# Refining a minibinder against thioredoxin

The target is thioredoxin from Sulfolobales.

Target sequence: MKAKKLILVTSESHPSHKAFLKVTEDLSKELNIEKEIKIEDYSFLTDYGEKDDFGMPFLPQLLIQTEDGKIIPVLTQMPFNQKLQPDPEKGKEEALNKIKNIT

Starting binder sequence: SNLTEDELEELIIIVKILIVKVEKESTKVKKKIAAAKAELAKAGGEEEEKLKKKIIKYRTLFQRLYSLDRGLKLLLKEARRRLRRKRRGENN

Predicted complex (target, then binder):
Amino acid sequence: MKAKKLILVTSESHPSHKAFLKVTEDLSKELNIEKEIKIEDYSFLTDYGEKDDFGMPFLPQLLIQTEDGKIIPVLTQMPFNQKLQPDPEKGKEEALNKIKNIT
Amino acid sequence: SNLTEDELEELIIIVKILIVKVEKESTKVKKKIAAAKAELAKAGGEEEEKLKKKIIKYRTLFQRLYSLDRGLKLLLKEARRRLRRKRRGENN
Repeated sequence: MKAKKLILVTSESHPSHKAFLKVTEDLSKELNIEKEIKIEDYSFLTDYGEKDDFGMPFLPQLLIQTEDGKIIPVLTQMPFNQKLQPDPEKGKEEALNKIKNIT
Repeated sequence: SNLTEDELEELIIIVKILIVKVEKESTKVKKKIAAAKAELAKAGGEEEEKLKKKIIKYRTLFQRLYSLDRGLKLLLKEARRRLRRKRRGENN
């Protein structure tokens, strides 16, 4: 099973937005697959996204679509660096590990 | 370099203030949604469509505030975790 497409659901107002964009761009290049950016598409997250403990959708989330059409979250929490800022390099590593375990 | 104990304490104060503000705005938006739904129950024609659009707009704003609140709470949790570690390791 192979990742076909990256799907990022995000909001420009979220503190992790730029870090999620960088992870998505870097993964798209490294994996040589398409990316799609959805702005505040909460219906999509209701259908396919990870939910919190109260069953509520949240953003940002990075998901993959597999060749068989499954849509699976692969990064739903951006790690923090030593300065408590978003860490897209570590976030990319976490997403890659999740993708590897799915495929 | 890591944040100092003083920097962590200051960040925690700021983030807690922001959480209070976000949750206050979230409560206001929930009240506006409830009021708009009550008006919708009585409405017809052109007014009905205006109220439906207003409710969608408020629901979008609520979800934005919800996601922001969640992000701030994750930051607060990590900042508190690092402060506890630094206080335990002050003599190292």

All structures and changes in binding described here are computed predictions, and none has been checked by experiment.

## 1. L3M and Y66K

The replacements L3M, in the binder's N-terminal loop, and Y66K, in its second helix, make a variant far inferior by the score to the starting baseline. M3 still lies against target K83 and L84. K66, however, loses the tyrosine's hydrogen bond to target D52 and its packing against D52 and M56, and binder S67 loses its backbone hydrogen bond to target H14. The missing ring is the likelier cause, although neither replacement is tested alone.

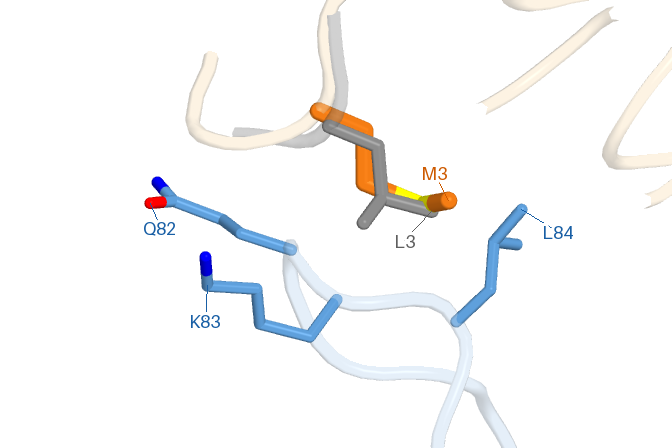
L3M beside target Q82, K83 and L84, with the old side chain gray, the new one orange and target residues blue. Each close-up shows one of several predicted models, with close polar atoms joined by dashes; some don't hold up in repeat predictions, and the text doesn't count them.

## 2. S67V and R70I

Combining S67V and R70I in helix 2 is predicted to weaken binding greatly. In the baseline, binder S67 hydrogen-bonds with target H14 and L59, while binder R70 rests against target F58. The variant cannot be placed reliably, so its contacts are unknown. Valine's branched, nonpolar side chain may fit poorly where serine meets the target's backbone.

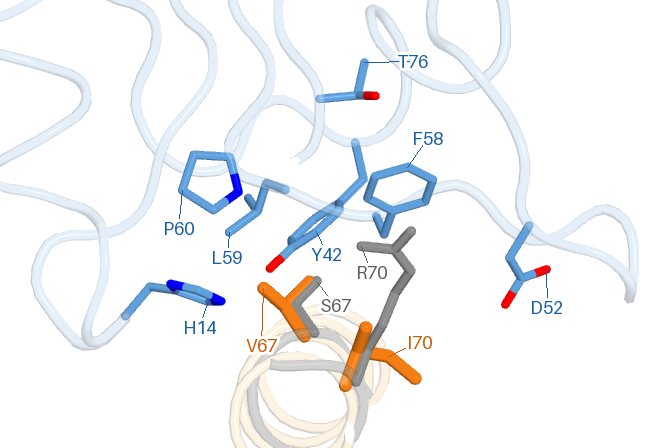
S67V and R70I, overlaid on the baseline pose, near target H14, F58 and L59.

## 3. Q63V

With Q63V in helix 2, the variant is far superior by the score and becomes the baseline. Valine packs against target Y42, as glutamine did. Nearby, binder R59 now reaches target Y42 and binder F62 reaches target M56, though binder R82 loses a hydrogen bond to the backbone of target F80. A compact, nonpolar side chain plausibly suits the aromatic ring and lets this part of the helix settle closer.

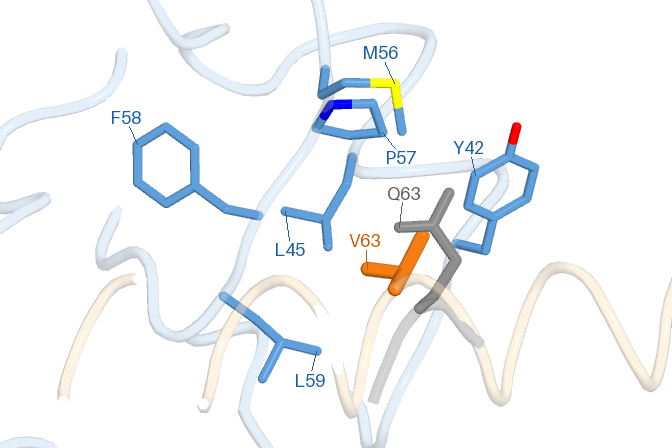
Q63V among target Y42, M56, F58 and L59.

## 4. R82V

R82V, toward the end of helix 2, is predicted to weaken binding. Arginine hydrogen-bonds to the backbone of target N81 and Q82 and lies against L84. Valine cannot make those bonds and only grazes target L84, which also loses contact with binder L11 and L75. The long arginine appears to hold this target loop against the binder.

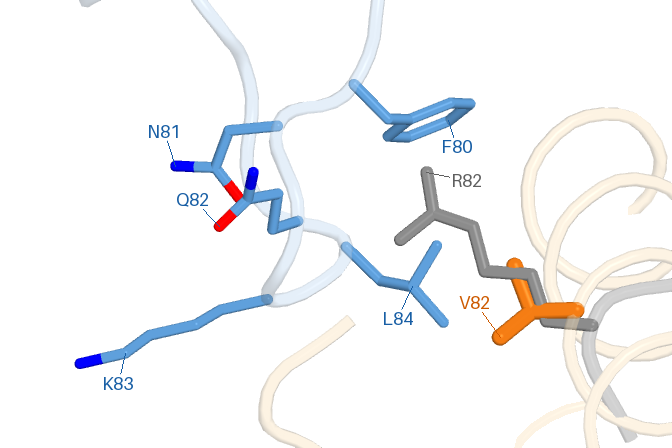
R82V beside the target loop from F80 to L84.

## 5. L74Q and E78R

By the score, the helix 2 pair L74Q and E78R is far inferior. Baseline L74 contacts target Q77, and baseline E78 lies against target F80 and L84. The variant has no dependable docked arrangement, so the contacts cannot show whether added polarity, charge reversal or both are responsible.

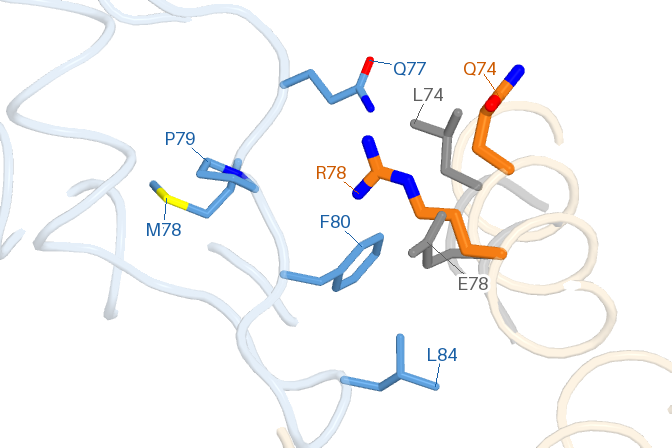
L74Q and E78R, overlaid on the baseline pose, near target Q77, F80 and L84.

## 6. R59Q

The single replacement R59Q in helix 2 is predicted to weaken binding sharply. Arginine leans on target Y42, whereas glutamine turns up against target F80, hydrogen-bonded to the backbone of L84. These residues belong to another part of the site, so the modelled binder has repositioned. The arginine may help maintain the baseline orientation, and a new hydrogen bond need not signal progress.

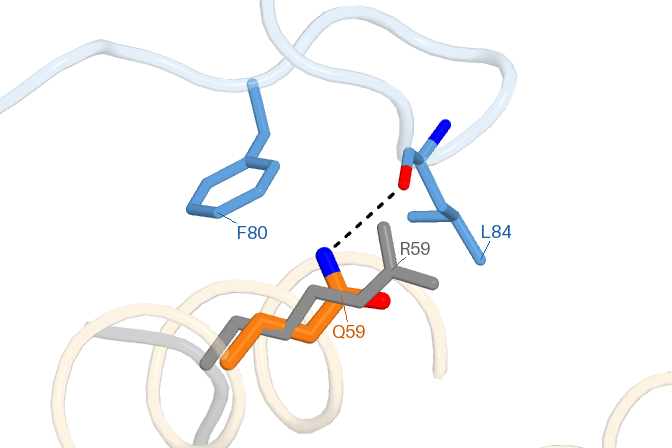
R59Q near target F80 and L84, with the old binder overlaid on the new pose.

## 7. R82P

R82P leaves the variant inferior by the score. Proline makes no lasting target contact, giving up the hydrogen bonds to target N81 and Q82. Binder L3 also loses target K83, and binder E78 loses target L84. Proline can distort a helix, but valine also falls short here, so losing arginine's reach and hydrogen bonds is the simpler explanation.

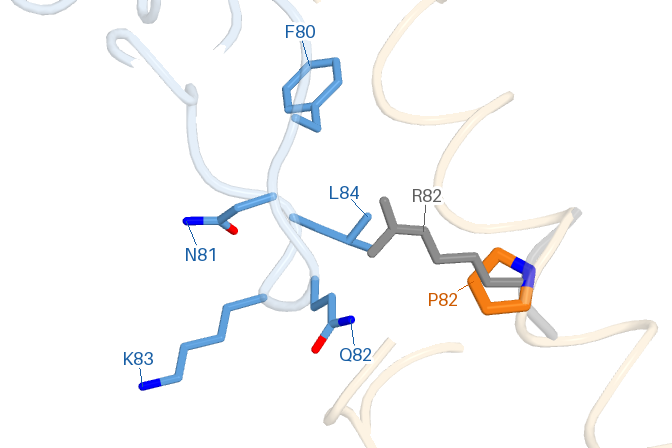
R82P beside target N81, Q82 and L84.

## 8. R59I and L75I

Together, R59I and L75I in helix 2 are predicted to weaken binding greatly. In the baseline, R59 contacts target Y42, and L75 contacts target F80 and L84. No trustworthy placement emerges for the variant. Isoleucine branches close to the backbone and may fit either position poorly, but the two effects cannot be separated.

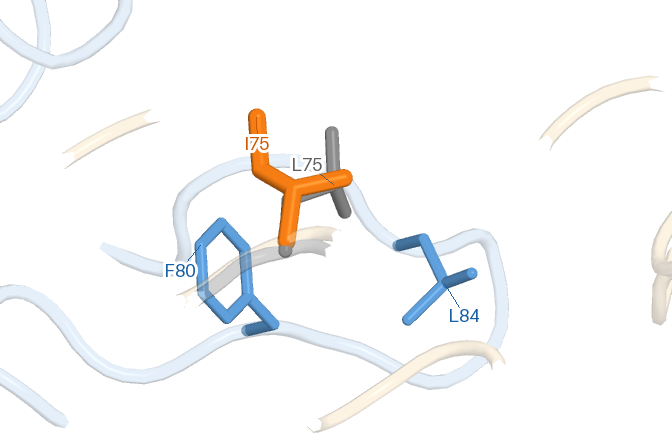
L75I beside target F80 and L84.

## 9. R70Y

The variant carrying R70Y in helix 2 is far inferior by the score. Tyrosine keeps the contact with target F58, adds packing against D52 and hydrogen-bonds to Q77, while binder R59 loses target Y42. The local gains do not explain the result; perhaps the rigid ring shifts the helix where flexible arginine can adapt.

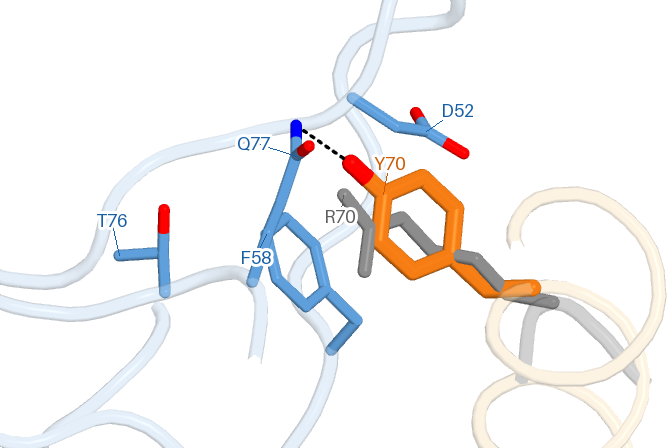
R70Y among target D52, F58, T76 and Q77.

## 10. T60A and R64L

T60A and R64L, a turn apart in helix 2, leave predicted binding about the same, and the baseline stays. Leucine trades arginine's salt bridge with target E40 for packing against S13. Where threonine only brushed target E40 and Y42, alanine packs against Y42 and makes a backbone hydrogen bond to it. Binder L68 gains target H14, while binder R59 loses target Y42. Gains and losses seem to cancel.

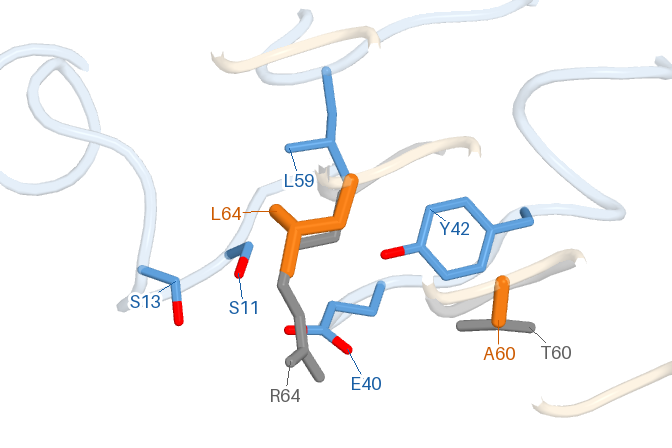
T60A and R64L near target S13, E40 and Y42.

## 11. T60S and R64V

With T60S and R64V, the variant is roughly level with the baseline by the score and is not kept. Serine hydrogen-bonds to the backbone of target E40, and valine packs against that residue in place of the salt bridge. Both pairs tested here suggest that the bridge is dispensable, at least when binder position 60 also becomes smaller.

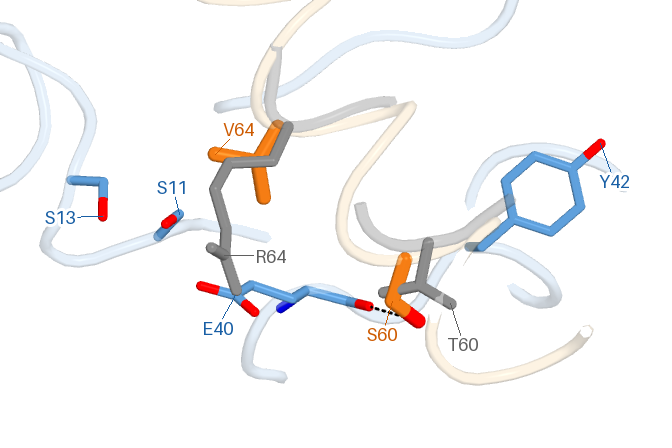
T60S and R64V near target S13, E40 and Y42.

## 12. L74H

Predicted binding is essentially unchanged by L74H in helix 2, so leucine stays. Histidine preserves the packing against target Q77, adds a hydrogen bond to it and reaches target F80. The cost of removing water from a polar ring may offset these additions.

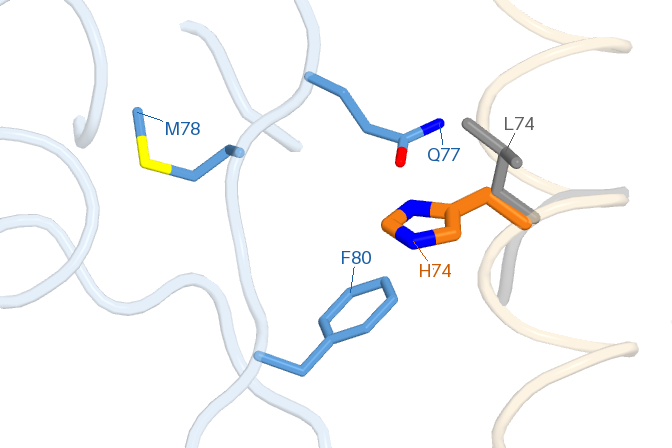
L74H beside target Q77, M78 and F80.

## 13. L68H

L68H, also in helix 2, is predicted to weaken binding. Both side chains rest against target P15, so the contacts do not account for the difference. Proline's nonpolar ring may simply favor leucine over the more polar histidine.

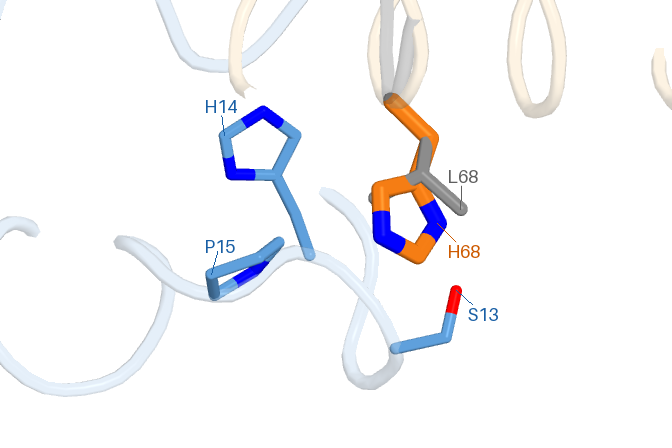
L68H beside target S13, H14 and P15.

## 14. L68I and E78A

The combination of L68I and E78A is inferior by the score. Isoleucine contacts target S13 and H14 instead of P15. Alanine keeps target F80 but no longer reaches L84, which also loses binder L75, although binder R82 gains packing against target Q82. Thinner coverage of target L84 could explain the decline, as could the altered shape at binder position 68.

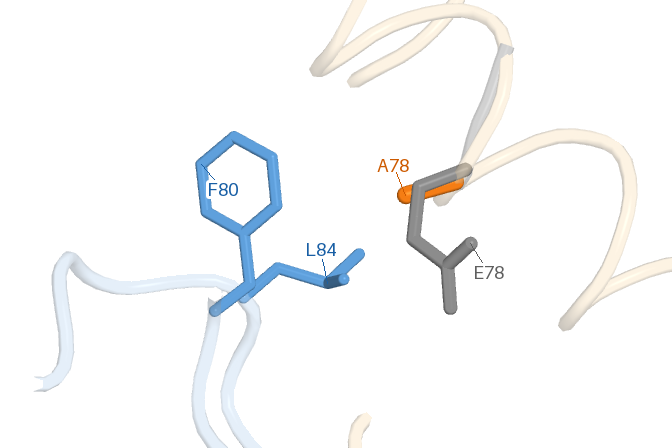
E78A beside target F80 and L84.

## 15. I56H and L72N

I56H and L72N, both in helix 2, are predicted to strengthen binding, and they join Q63V in the baseline. Neither original residue touches the target consistently, and nor does N72. H56, however, packs against target Y42 and hydrogen-bonds to it, as suits a polar ring meeting a tyrosine. Binder T60 also gains packing against target Y42, and binder L68 against target H14. Histidine offers the more visible explanation, but no variant separates its contribution from that of L72N.

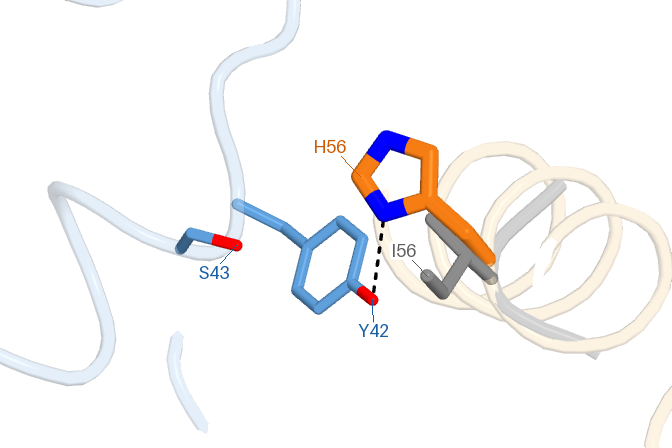
I56H beside target Y42 and S43.

## 16. R64K and E78D

R64K and E78D make the variant far inferior to the new baseline by the score, although both preserve charge. Lysine retains the salt bridge with target E40, and aspartate still contacts target F80 and L84. The losses appear elsewhere, as binder H56 and R59 both leave target Y42. One or both shorter side chains may change how the helix sits.

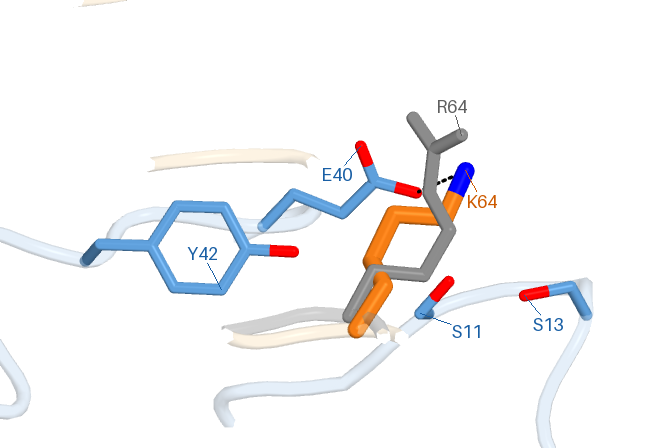
R64K near target S11, S13, E40 and Y42.

## What this target wants from a binder

The best design carries I56H, Q63V and L72N and is far superior to the starting binder by the score.

Final binder sequence: SNLTEDELEELIIIVKILIVKVEKESTKVKKKIAAAKAELAKAGGEEEEKLKKKIHKYRTLFVRLYSLDRGNKLLLKEARRRLRRKRRGENN

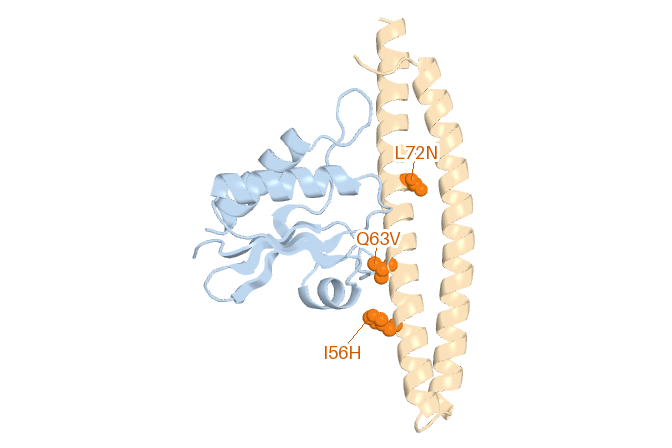
The final complex, with the target pale blue, the binder pale orange and side chains that differ from the start shown as orange spheres.

The predictions favor a helix that surrounds target Y42 at one end of the site. Compact, nonpolar valine at binder position 63 gives the clearest gain. It is supported by the long R59, by T60 and by a hydrogen-bonding ring at 56, tested only alongside L72N.

In the middle, the favored design keeps aromatic Y66 against target D52 and M56, with binder F62 also meeting M56. Small, polar S67 bonds with target H14 and L59, nonpolar L68 sits by target H14 and P15, and flexible R70 lies on target F58. At the other end, binder L3, L11, L75 and E78 pack around the target's F80 to L84 loop, while binder R82 donates hydrogen bonds to its backbone.

Binder positions 60 and 64, changed together, and position 74 allow some variation without a predicted gain. The predictions argue against glutamine at 59, histidine at 68, tyrosine at 70, and valine or proline at 82. Paired replacements also suggest caution at 66, 67, 75 and 78. Extra local contacts or a conserved charge are not enough, and the predictions generally favor replacements that preserve the packing around both target Y42 and target L84.